Designing an antibody Fv against bacterial serine acetyltransferase

The binder covers a patch of short strands and loops on bacterial serine acetyltransferase. This surface is rich in valine, proline and isoleucine, with exposed backbone and a few charged side chains. All structures and binding effects here are model predictions, not experimental findings.

Target sequence: MLEHYGLGVVIHPNVTIGNNVRIYQHVTVAVRSAIGSPHRIYIGNNVLIGAGAVIVSPENQGLSIGDNVKIGANAVVTKDVPSDTTVVGVPAIPIARTTSI

Starting design: VH: EVQLVESGGGVVQPGRSLRLSCAASGFTFSNYYMHWVRQAPGKGLEWVAVIWYDGSDKYYADSVKGRFTISRDNSKSTLYLQMNNLRAEDTAVYYCARMLYIKRDGDEVPRSAMGYWGQGTLVTVSS VL: QSVLTQPPSVSAAPGQKVTISCSGSSSSSGLRYVSWYQQLPGTAPKLLIYDVNKRPSGIPDRFSGSKSGTSATLGITGLQTGDEADYYCGTLDVILFQSVFGGGTKLTVL

The two are predicted to dock like this:
Amino acid sequence: MLEHYGLGVVIHPNVTIGNNVRIYQHVTVAVRSAIGSPHRIYIGNNVLIGAGAVIVSPENQGLSIGDNVKIGANAVVTKDVPSDTTVVGVPAIPIARTTSI
Amino acid sequence: EVQLVESGGGVVQPGRSLRLSCAASGFTFSNYYMHWVRQAPGKGLEWVAVIWYDGSDKYYADSVKGRFTISRDNSKSTLYLQMNNLRAEDTAVYYCARMLYIKRDGDEVPRSAMGYWGQGTLVTVSS
Amino acid sequence: QSVLTQPPSVSAAPGQKVTISCSGSSSSSGLRYVSWYQQLPGTAPKLLIYDVNKRPSGIPDRFSGSKSGTSATLGITGLQTGDEADYYCGTLDVILFQSVFGGGTKLTVL
């Protein structure tokens, strides 16, 4: 589901998106690979991607976003995000890790 | 207070190696991304490298890729820069810098800027 | 690698206002992460502005930041002789995941 009619959203064609995914305005999902490569970004189910967030795969690699993930507004995600995780910041880090013992 | 103290600079010949250290105190070192930034005499700032808080990922400027290695020892609160095959253009003051973090709702959240800087250590590469 | 362009120098009298520009090449996405640094003679850089227009604690509000299009601007009002320094913009290239600095601007307070 594209919030705000997908205003400013850019998604590379090598992106697979699961069910019940919310993508806010000005989100970028970029695959850093040559055209025709097998590398993809996978986004699981029940994912929320906050406004202005950037998801960018490592050069010539894929990247996976698990199920039930929340990506904070303006976050920059460059690594896999495990299921049931909230990530924020530039670069993005898990909130639970920054607040755990 | 946050403190970053670089050491290990000196005069070396081209083709040689040098290892820089940055001793960190006043914060939980293992929670923070760290940078190296250099400045040639009379010139501007040049970003060199960044390392993930746990050491898992490293990124380099194209000018040093393959010759320099950033590393960290979280048990010693110390950042390192191994500089191999040094060239004259590597002559610079080398700064250790900590990524800026901002408190938001009880969490510390990284922002890409470099919030704290050491005073630098001079590396001179000459014959 | 991305290039940030700054004027090499600017000058103004004490008490005046000055602006320093920072222009990206063709990519403006990195300017949402633009930061500004002051380097006084013989010292390490100091962060003035992050995320375009935000001041860290301890930076007076006479330092301000903005952006428009592919350009970011540092504004300094009420110029003091102690503001004479080099000023750098910096940003994150989110595609390459590399930080980059502008070439620097020398501010002279006349």

Numbering runs sequentially along each chain. Binder residues are marked VH or VL, and all others belong to the target. The starting design is the first lead.

1. VH Tyr33 rests against Pro91 and Ile93, and VH Met99 against Pro91. What do VH Y33F and M99Q do? Result: The mutant scores far above the starting design and becomes the current lead. The phenylalanine keeps the ring's contacts, while the glutamine hydrogen-bonds to the Val90 backbone. Satisfying that backbone may help, though the mutations are not tested separately.

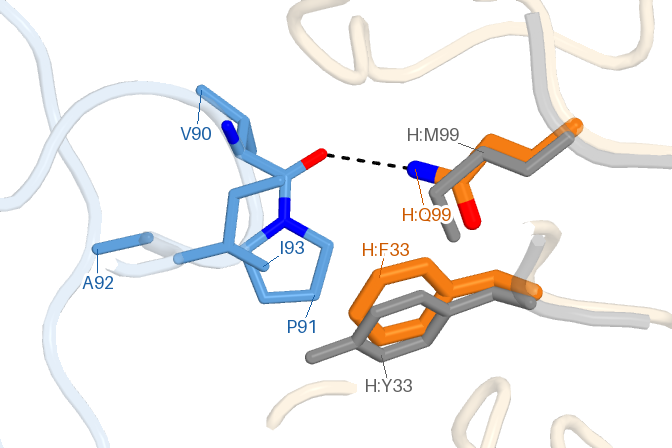
VH Y33F and M99Q near Val90, Pro91 and Ile93, with old side chains gray, new ones orange and target residues blue. Each close-up shows one of several predicted models, with close polar atoms joined by dashes; only those that persist from model to model count as bonds in the text.

2. VH Gln99 now bonds to the Val90 backbone, while VH Asp105 makes no lasting contact. What follows from VH Q99M and D105Q? Result: Predicted binding diminishes sharply, and no reliable pose emerges. Methionine cannot make the amide's hydrogen bond, a plausible cause, although D105Q may contribute.

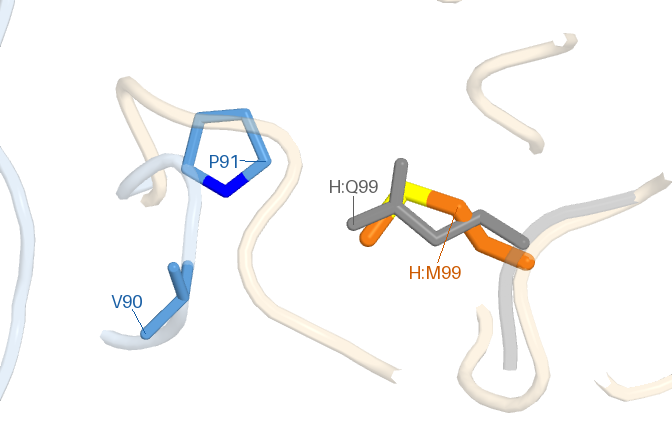
VH Q99M overlaid on the earlier pose, beside Val90 and Pro91.

3. VH Phe33 covers Pro91 and Ile93, VH Asp105 is free, VH Arg111 grazes Gly89 and Val90, and VL Arg32 hydrogen-bonds to Gly52 and Asn74. How do VH F33I, D105Q and R111Y fare with VL R32L? Result: The mutant scores far below the current lead. Its placement is uncertain, so losing the flat ring against Pro91 is only one possible explanation.

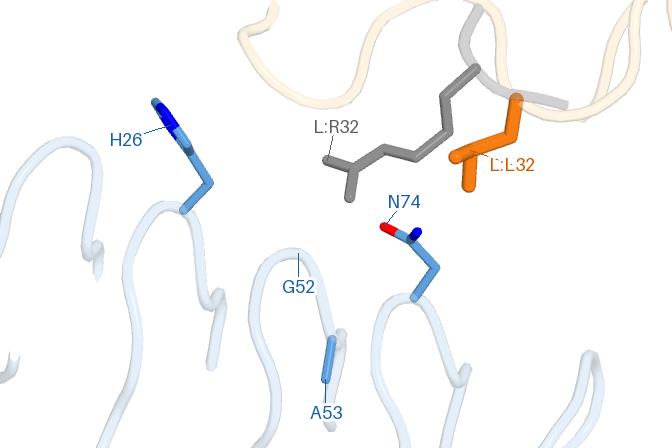
VL R32L near Gly52, Ala53 and Asn74.

4. VH Ser112 sits against Val90, which VH Arg111 and VL Leu92 only brush, and VH Asp105 has no steady partner. What about VH D105P, R111Y and S112G with VL L92Q? Result: The combination is predicted to be strongly deleterious. No dependable pose remains; proline and glycine may alter the shape of CDR-H3.

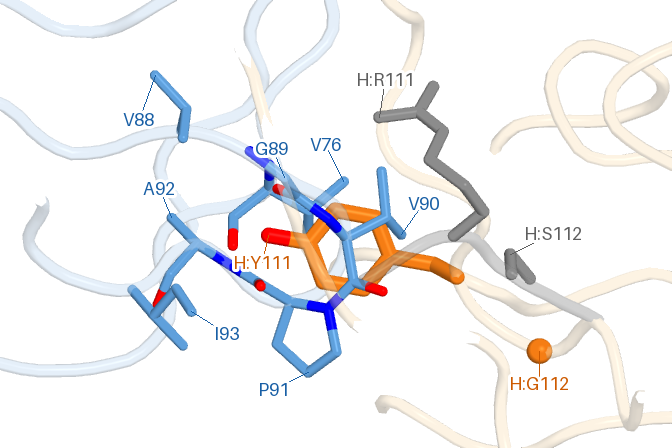
VH R111Y and S112G superimposed on the earlier pose, near Gly89, Val90 and Pro91.

5. VH Arg104 and Asp105 lack steady contacts, VH Arg111 skims Gly89 and Val90, and VH Ser112 meets Val90. What comes of VH R104I, D105G, R111K and S112A? Result: Together they are predicted to boost binding, and this mutant becomes the current lead. The alanine stays against Val90, the lysine grazes it, and the other two remain free. A small nonpolar group may suit valine, but the contacts hardly explain the gain.

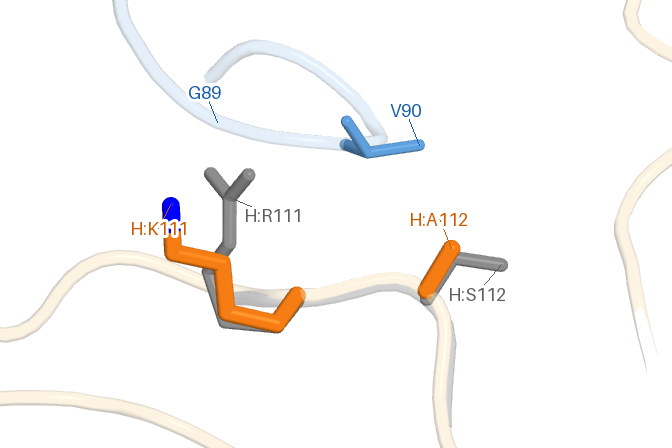
VH S112A and R111K beside Gly89 and Val90.

6. VH Asp57 forms a salt bridge with Lys79, VH Gln99 bonds to Val90, VH Asp107 lies against Ile95, and VL Ile95 contacts Arg32. What is the effect of VH D57L, Q99G and D107N with VL I95L? Result: The mutant is predicted to bind much more weakly. It has no trustworthy pose, perhaps because both the salt bridge and the glutamine's hydrogen bond become impossible.

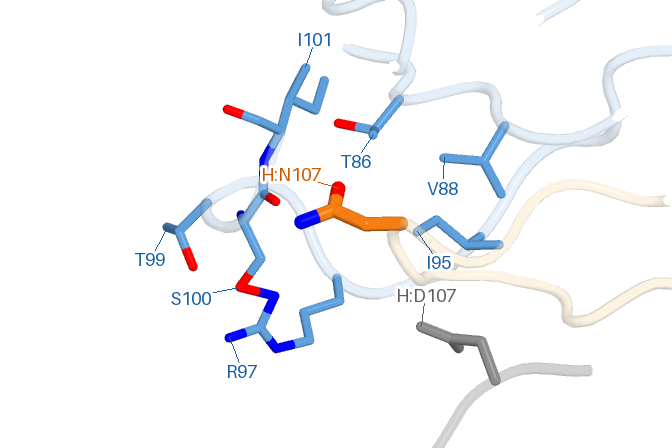
VH D107N laid over the earlier pose, near the target's Val88, Ile95 and Arg97.

7. VL Ile95 leans on Arg32 and bonds to it through its own backbone, while VL Leu96 scarcely reaches it. Do VL I95Y and L96Y matter? Result: They are predicted to be neutral, and the lead stays. The tyrosines reproduce the old contacts, probably because a backbone bond needs no particular side chain.

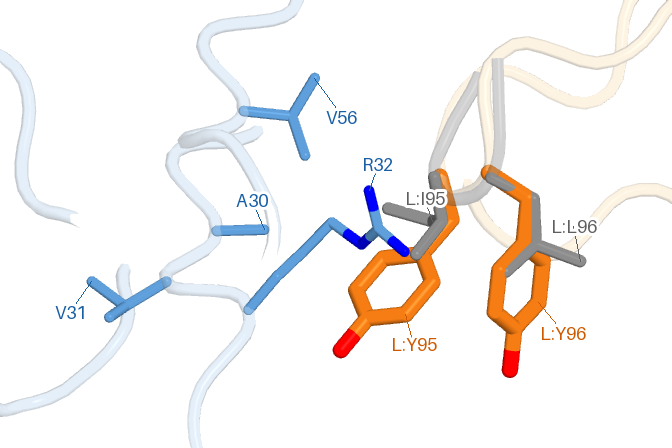
VL I95Y and L96Y around the target's Arg32.

8. VH Asp107 touches Ile95, and VL Tyr33 touches Val90 while bonding to the Asn74 backbone. How do VH D107Q and VL Y33F compare? Result: The mutant scores level with the current lead and is not kept. The glutamine adds a bond to the Ala96 backbone; the phenylalanine loses its hydrogen bond but contacts Asn74, Val76 and Val90. Gains and losses may cancel.

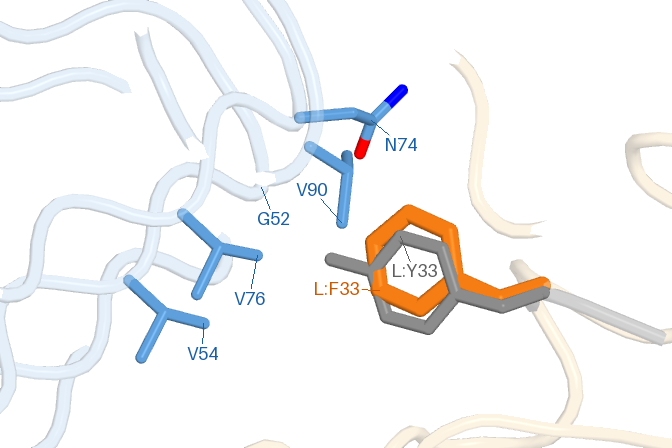
VL Y33F among Asn74, Val76 and Val90.

9. VH Tyr101 grazes Ile93, and VL Val94 sits on Val54. What happens with VH Y101R and VL V94T? Result: Predicted binding is about the same, leaving the lead in place. The arginine stays peripheral, and the threonine meets Val54 and Val76, likely fitting because its branched shape resembles valine's.

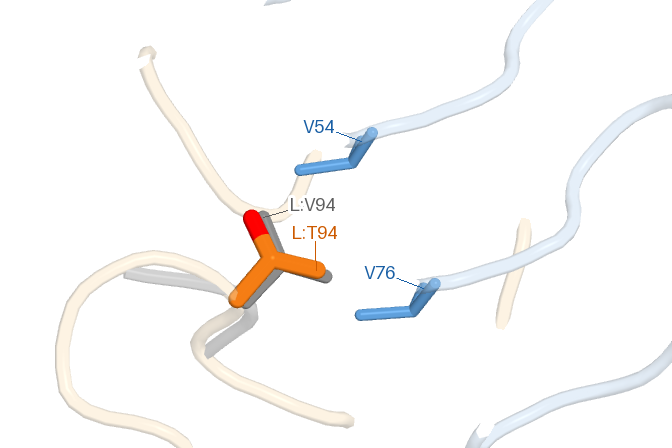
VL V94T beside Val54 and Val76.

10. VH Tyr59 brushes Thr78, VH Asp107 touches Ile95, VL Arg32 engages Gly52 and Asn74, and VL Ile95 lies along Arg32. Where do VH Y59F and D107Y with VL R32Y and I95K rank? Result: They score far below the current lead. VH Tyr107 still meets Ile95, but VH Phe59 and VL Tyr32 lose contact, and VL Lys95 keeps only the backbone bond. Its positive charge may sit poorly beside the target's Arg32.

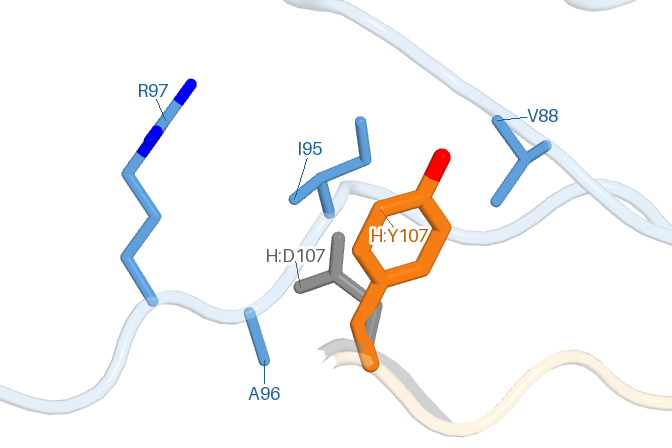
VH D107Y near the target's Val88, Ile95 and Arg97.

11. VH Gln99 and Pro110 both bond to the Val90 backbone, with the proline also against Gly89, Val90 and Ile93. VL Leu96 skims Arg32, and VL Phe97 spans Val76, Thr78 and Pro91. What do VH Q99V and P110Y with VL L96Q and F97M bring? Result: The set is predicted to be deleterious. VH Val99 loses contact, VH Tyr110 keeps only the backbone bond and Ile93, and VL Met97 misses Pro91. A looser fit around this target loop is a likely cause.

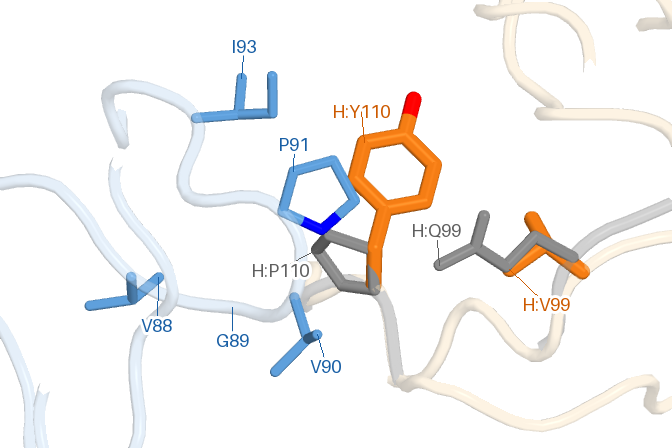
VH P110Y and Q99V near Gly89, Val90, Pro91 and Ile93.

12. VH Phe33 covers Pro91 and Ile93, VH Tyr101 grazes Ile93, VL Val94 meets Val54, and VL Phe97 reaches Val76, Thr78 and Pro91. How do VH F33Y and Y101V fare with VL V94R and F97M? Result: Weaker binding is predicted. VL Arg94 retains Val54, but both VH positions lose Ile93, the methionine again misses Pro91, and VH Trp52 leaves Lys79. Reduced nonpolar contact may be responsible.

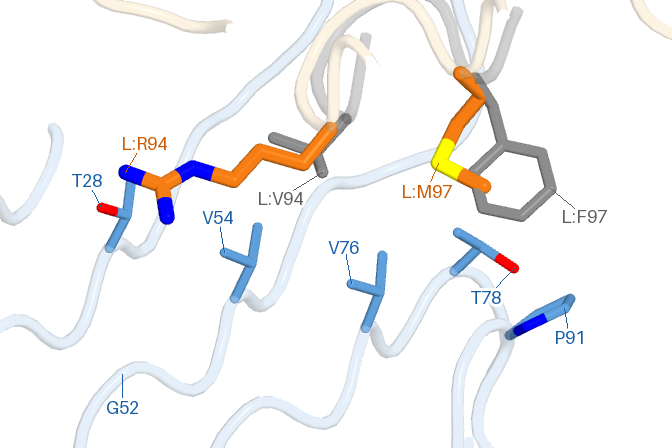
VL F97M and V94R near Val54, Val76, Thr78 and Pro91.

13. VH Gln99 bonds to Val90, and VH Ala112 nestles against it. What if they change through VH Q99A and A112L? Result: The mutant scores below the current lead. The alanine makes no steady contact, and the leucine makes a backbone bond to Val90 instead of packing there. VH Pro110 also loses its packing against Val90, suggesting crowding on top of the missing amide.

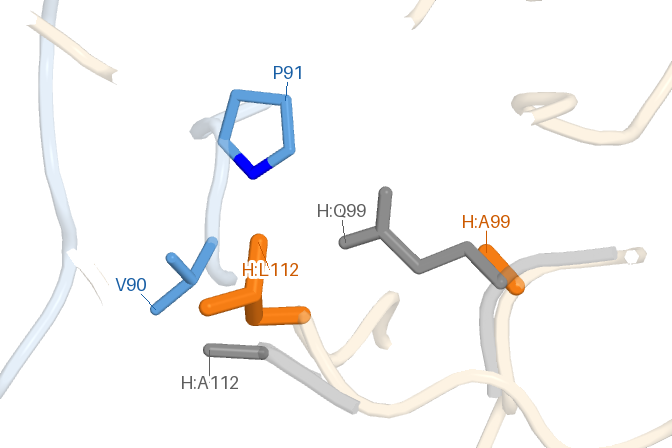
VH A112L and Q99A beside Val90 and Pro91.

14. VH Phe33 and Pro110 share Ile93 and cover the Gly89 to Pro91 stretch, VL Leu92 brushes Val90, and VL Val94 meets Val54. What follows from VH F33Q and P110K with VL L92D and V94M? Result: Predicted binding drops steeply, with no convincing pose. Polar and charged groups probably match this greasy surface poorly.

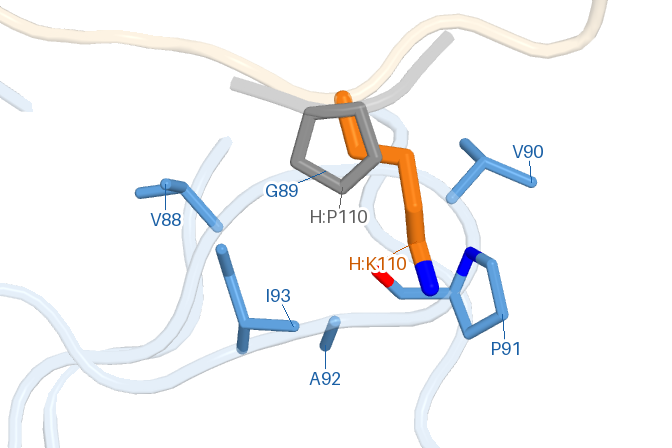
VH P110K overlaid on the earlier pose, near Gly89, Val90, Pro91 and Ile93.

15. VL Arg32 bonds to the Gly52 backbone and rests on Gly52 and Asn74, while VL Leu96 grazes the target's Arg32. What do VL R32P and L96K do? Result: The pair is predicted to be neutral, so the lead stands. The proline only brushes Asn74, and the lysine remains marginal. The lost arginine contacts appear dispensable here.

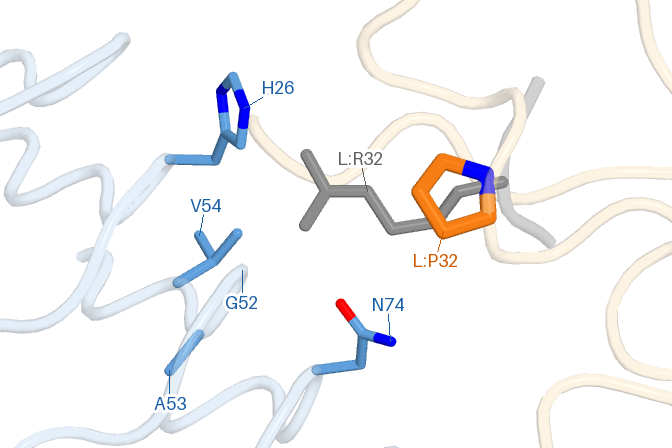
VL R32P near Gly52 and Asn74.

16. VH Ser56 bonds to Lys79, VL Tyr33 engages Asn74 and Val90, VL Leu92 skims Val90, and VL Val94 touches Val54. How does VH S56P fare with VL Y33H, L92V and V94T? Result: The mutant is predicted to bind more weakly. The proline loses Lys79, the histidine contacts only Asn74, and VL Ile95 loses its bond to Arg32. Since V94T is tolerated in mutant 9, the other mutations are likelier causes.

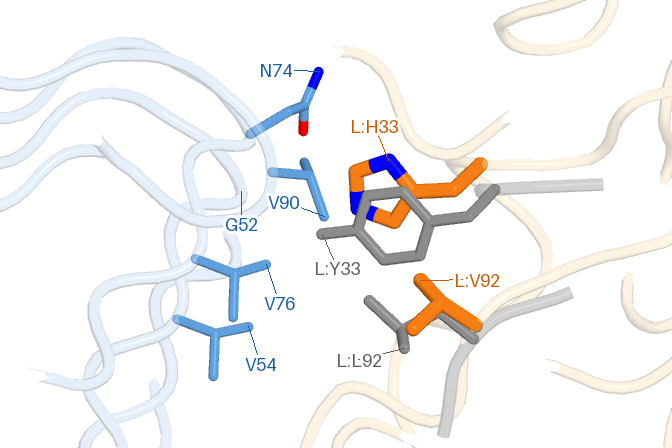
VL Y33H and L92V near Asn74, Val76 and Val90.

17. VH Tyr59 lightly touches Thr78, and VH Asp107 lies against Ile95. What comes of VH Y59L and D107Y? Result: They are predicted to diminish binding. The new tyrosine keeps Ile95, but the leucine loses contact and VH Asp57 loses its salt bridge to Lys79. VH Tyr59 may help position that neighbor.

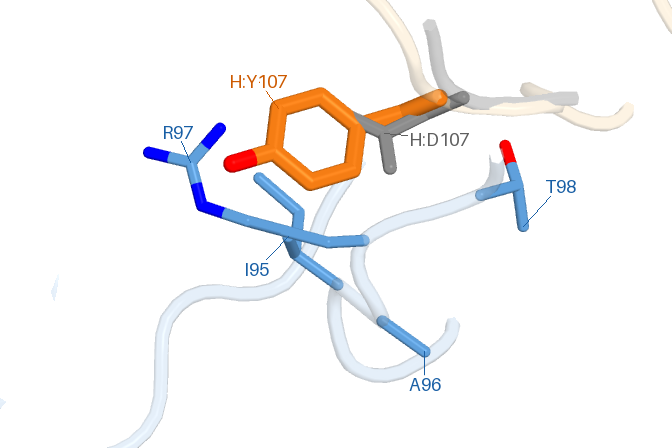
VH D107Y beside the target's Ile95, Ala96 and Arg97.

18. VH Tyr59 grazes Thr78, and VH Lys111 grazes Val90. What is the effect of VH Y59R and K111R? Result: The mutant scores below the current lead. VH Arg111 skims Gly89 and Val90, VH Arg59 has no steady partner, and VH Asp57 stops packing against Lys79. Disturbance around Lys79 is again a plausible reason.

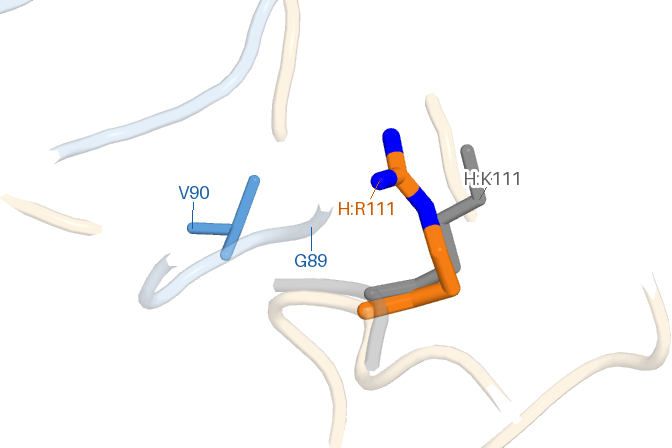
VH K111R beside Gly89 and Val90.

The best design is mutant 5, which scores far above the start and has a confidently predicted interface. It carries VH Y33F, M99Q, R104I, D105G, R111K and S112A, with VL unchanged.

Final design: VH: EVQLVESGGGVVQPGRSLRLSCAASGFTFSNYFMHWVRQAPGKGLEWVAVIWYDGSDKYYADSVKGRFTISRDNSKSTLYLQMNNLRAEDTAVYYCARQLYIKIGGDEVPKAAMGYWGQGTLVTVSS VL: QSVLTQPPSVSAAPGQKVTISCSGSSSSSGLRYVSWYQQLPGTAPKLLIYDVNKRPSGIPDRFSGSKSGTSATLGITGLQTGDEADYYCGTLDVILFQSVFGGGTKLTVL

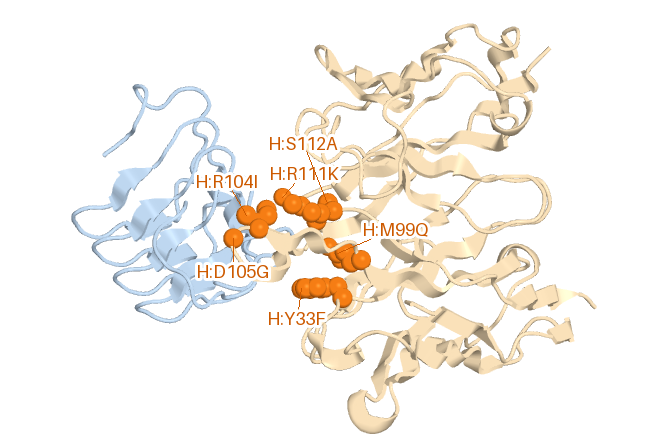
The final complex, with the target pale blue, the binder pale orange and side chains that differ from the start as orange spheres.

The predictions favor a close fit around the target's Gly89 to Ile93 loop. That means phenylalanines at VH 33 and VL 97 against Pro91, and glutamine at VH 99, proline at VH 110 and a small residue at VH 112 around Val90. At Lys79 they favor keeping VH Trp52, Ser56 and Asp57, with VH Tyr59 nearby. VL 33 accepts tyrosine or phenylalanine against Val90, VL 94 accepts valine or threonine against Val54, and VL 32 and 96 tolerate some quite different side chains.

Most mutations are tested in groups, so individual roles remain inferences. With that caution, the predictions argue against removing the VH 99 amide, weakening the contacts with Lys79, or bringing bulk or charge into the snug nonpolar site around Val90 and Pro91.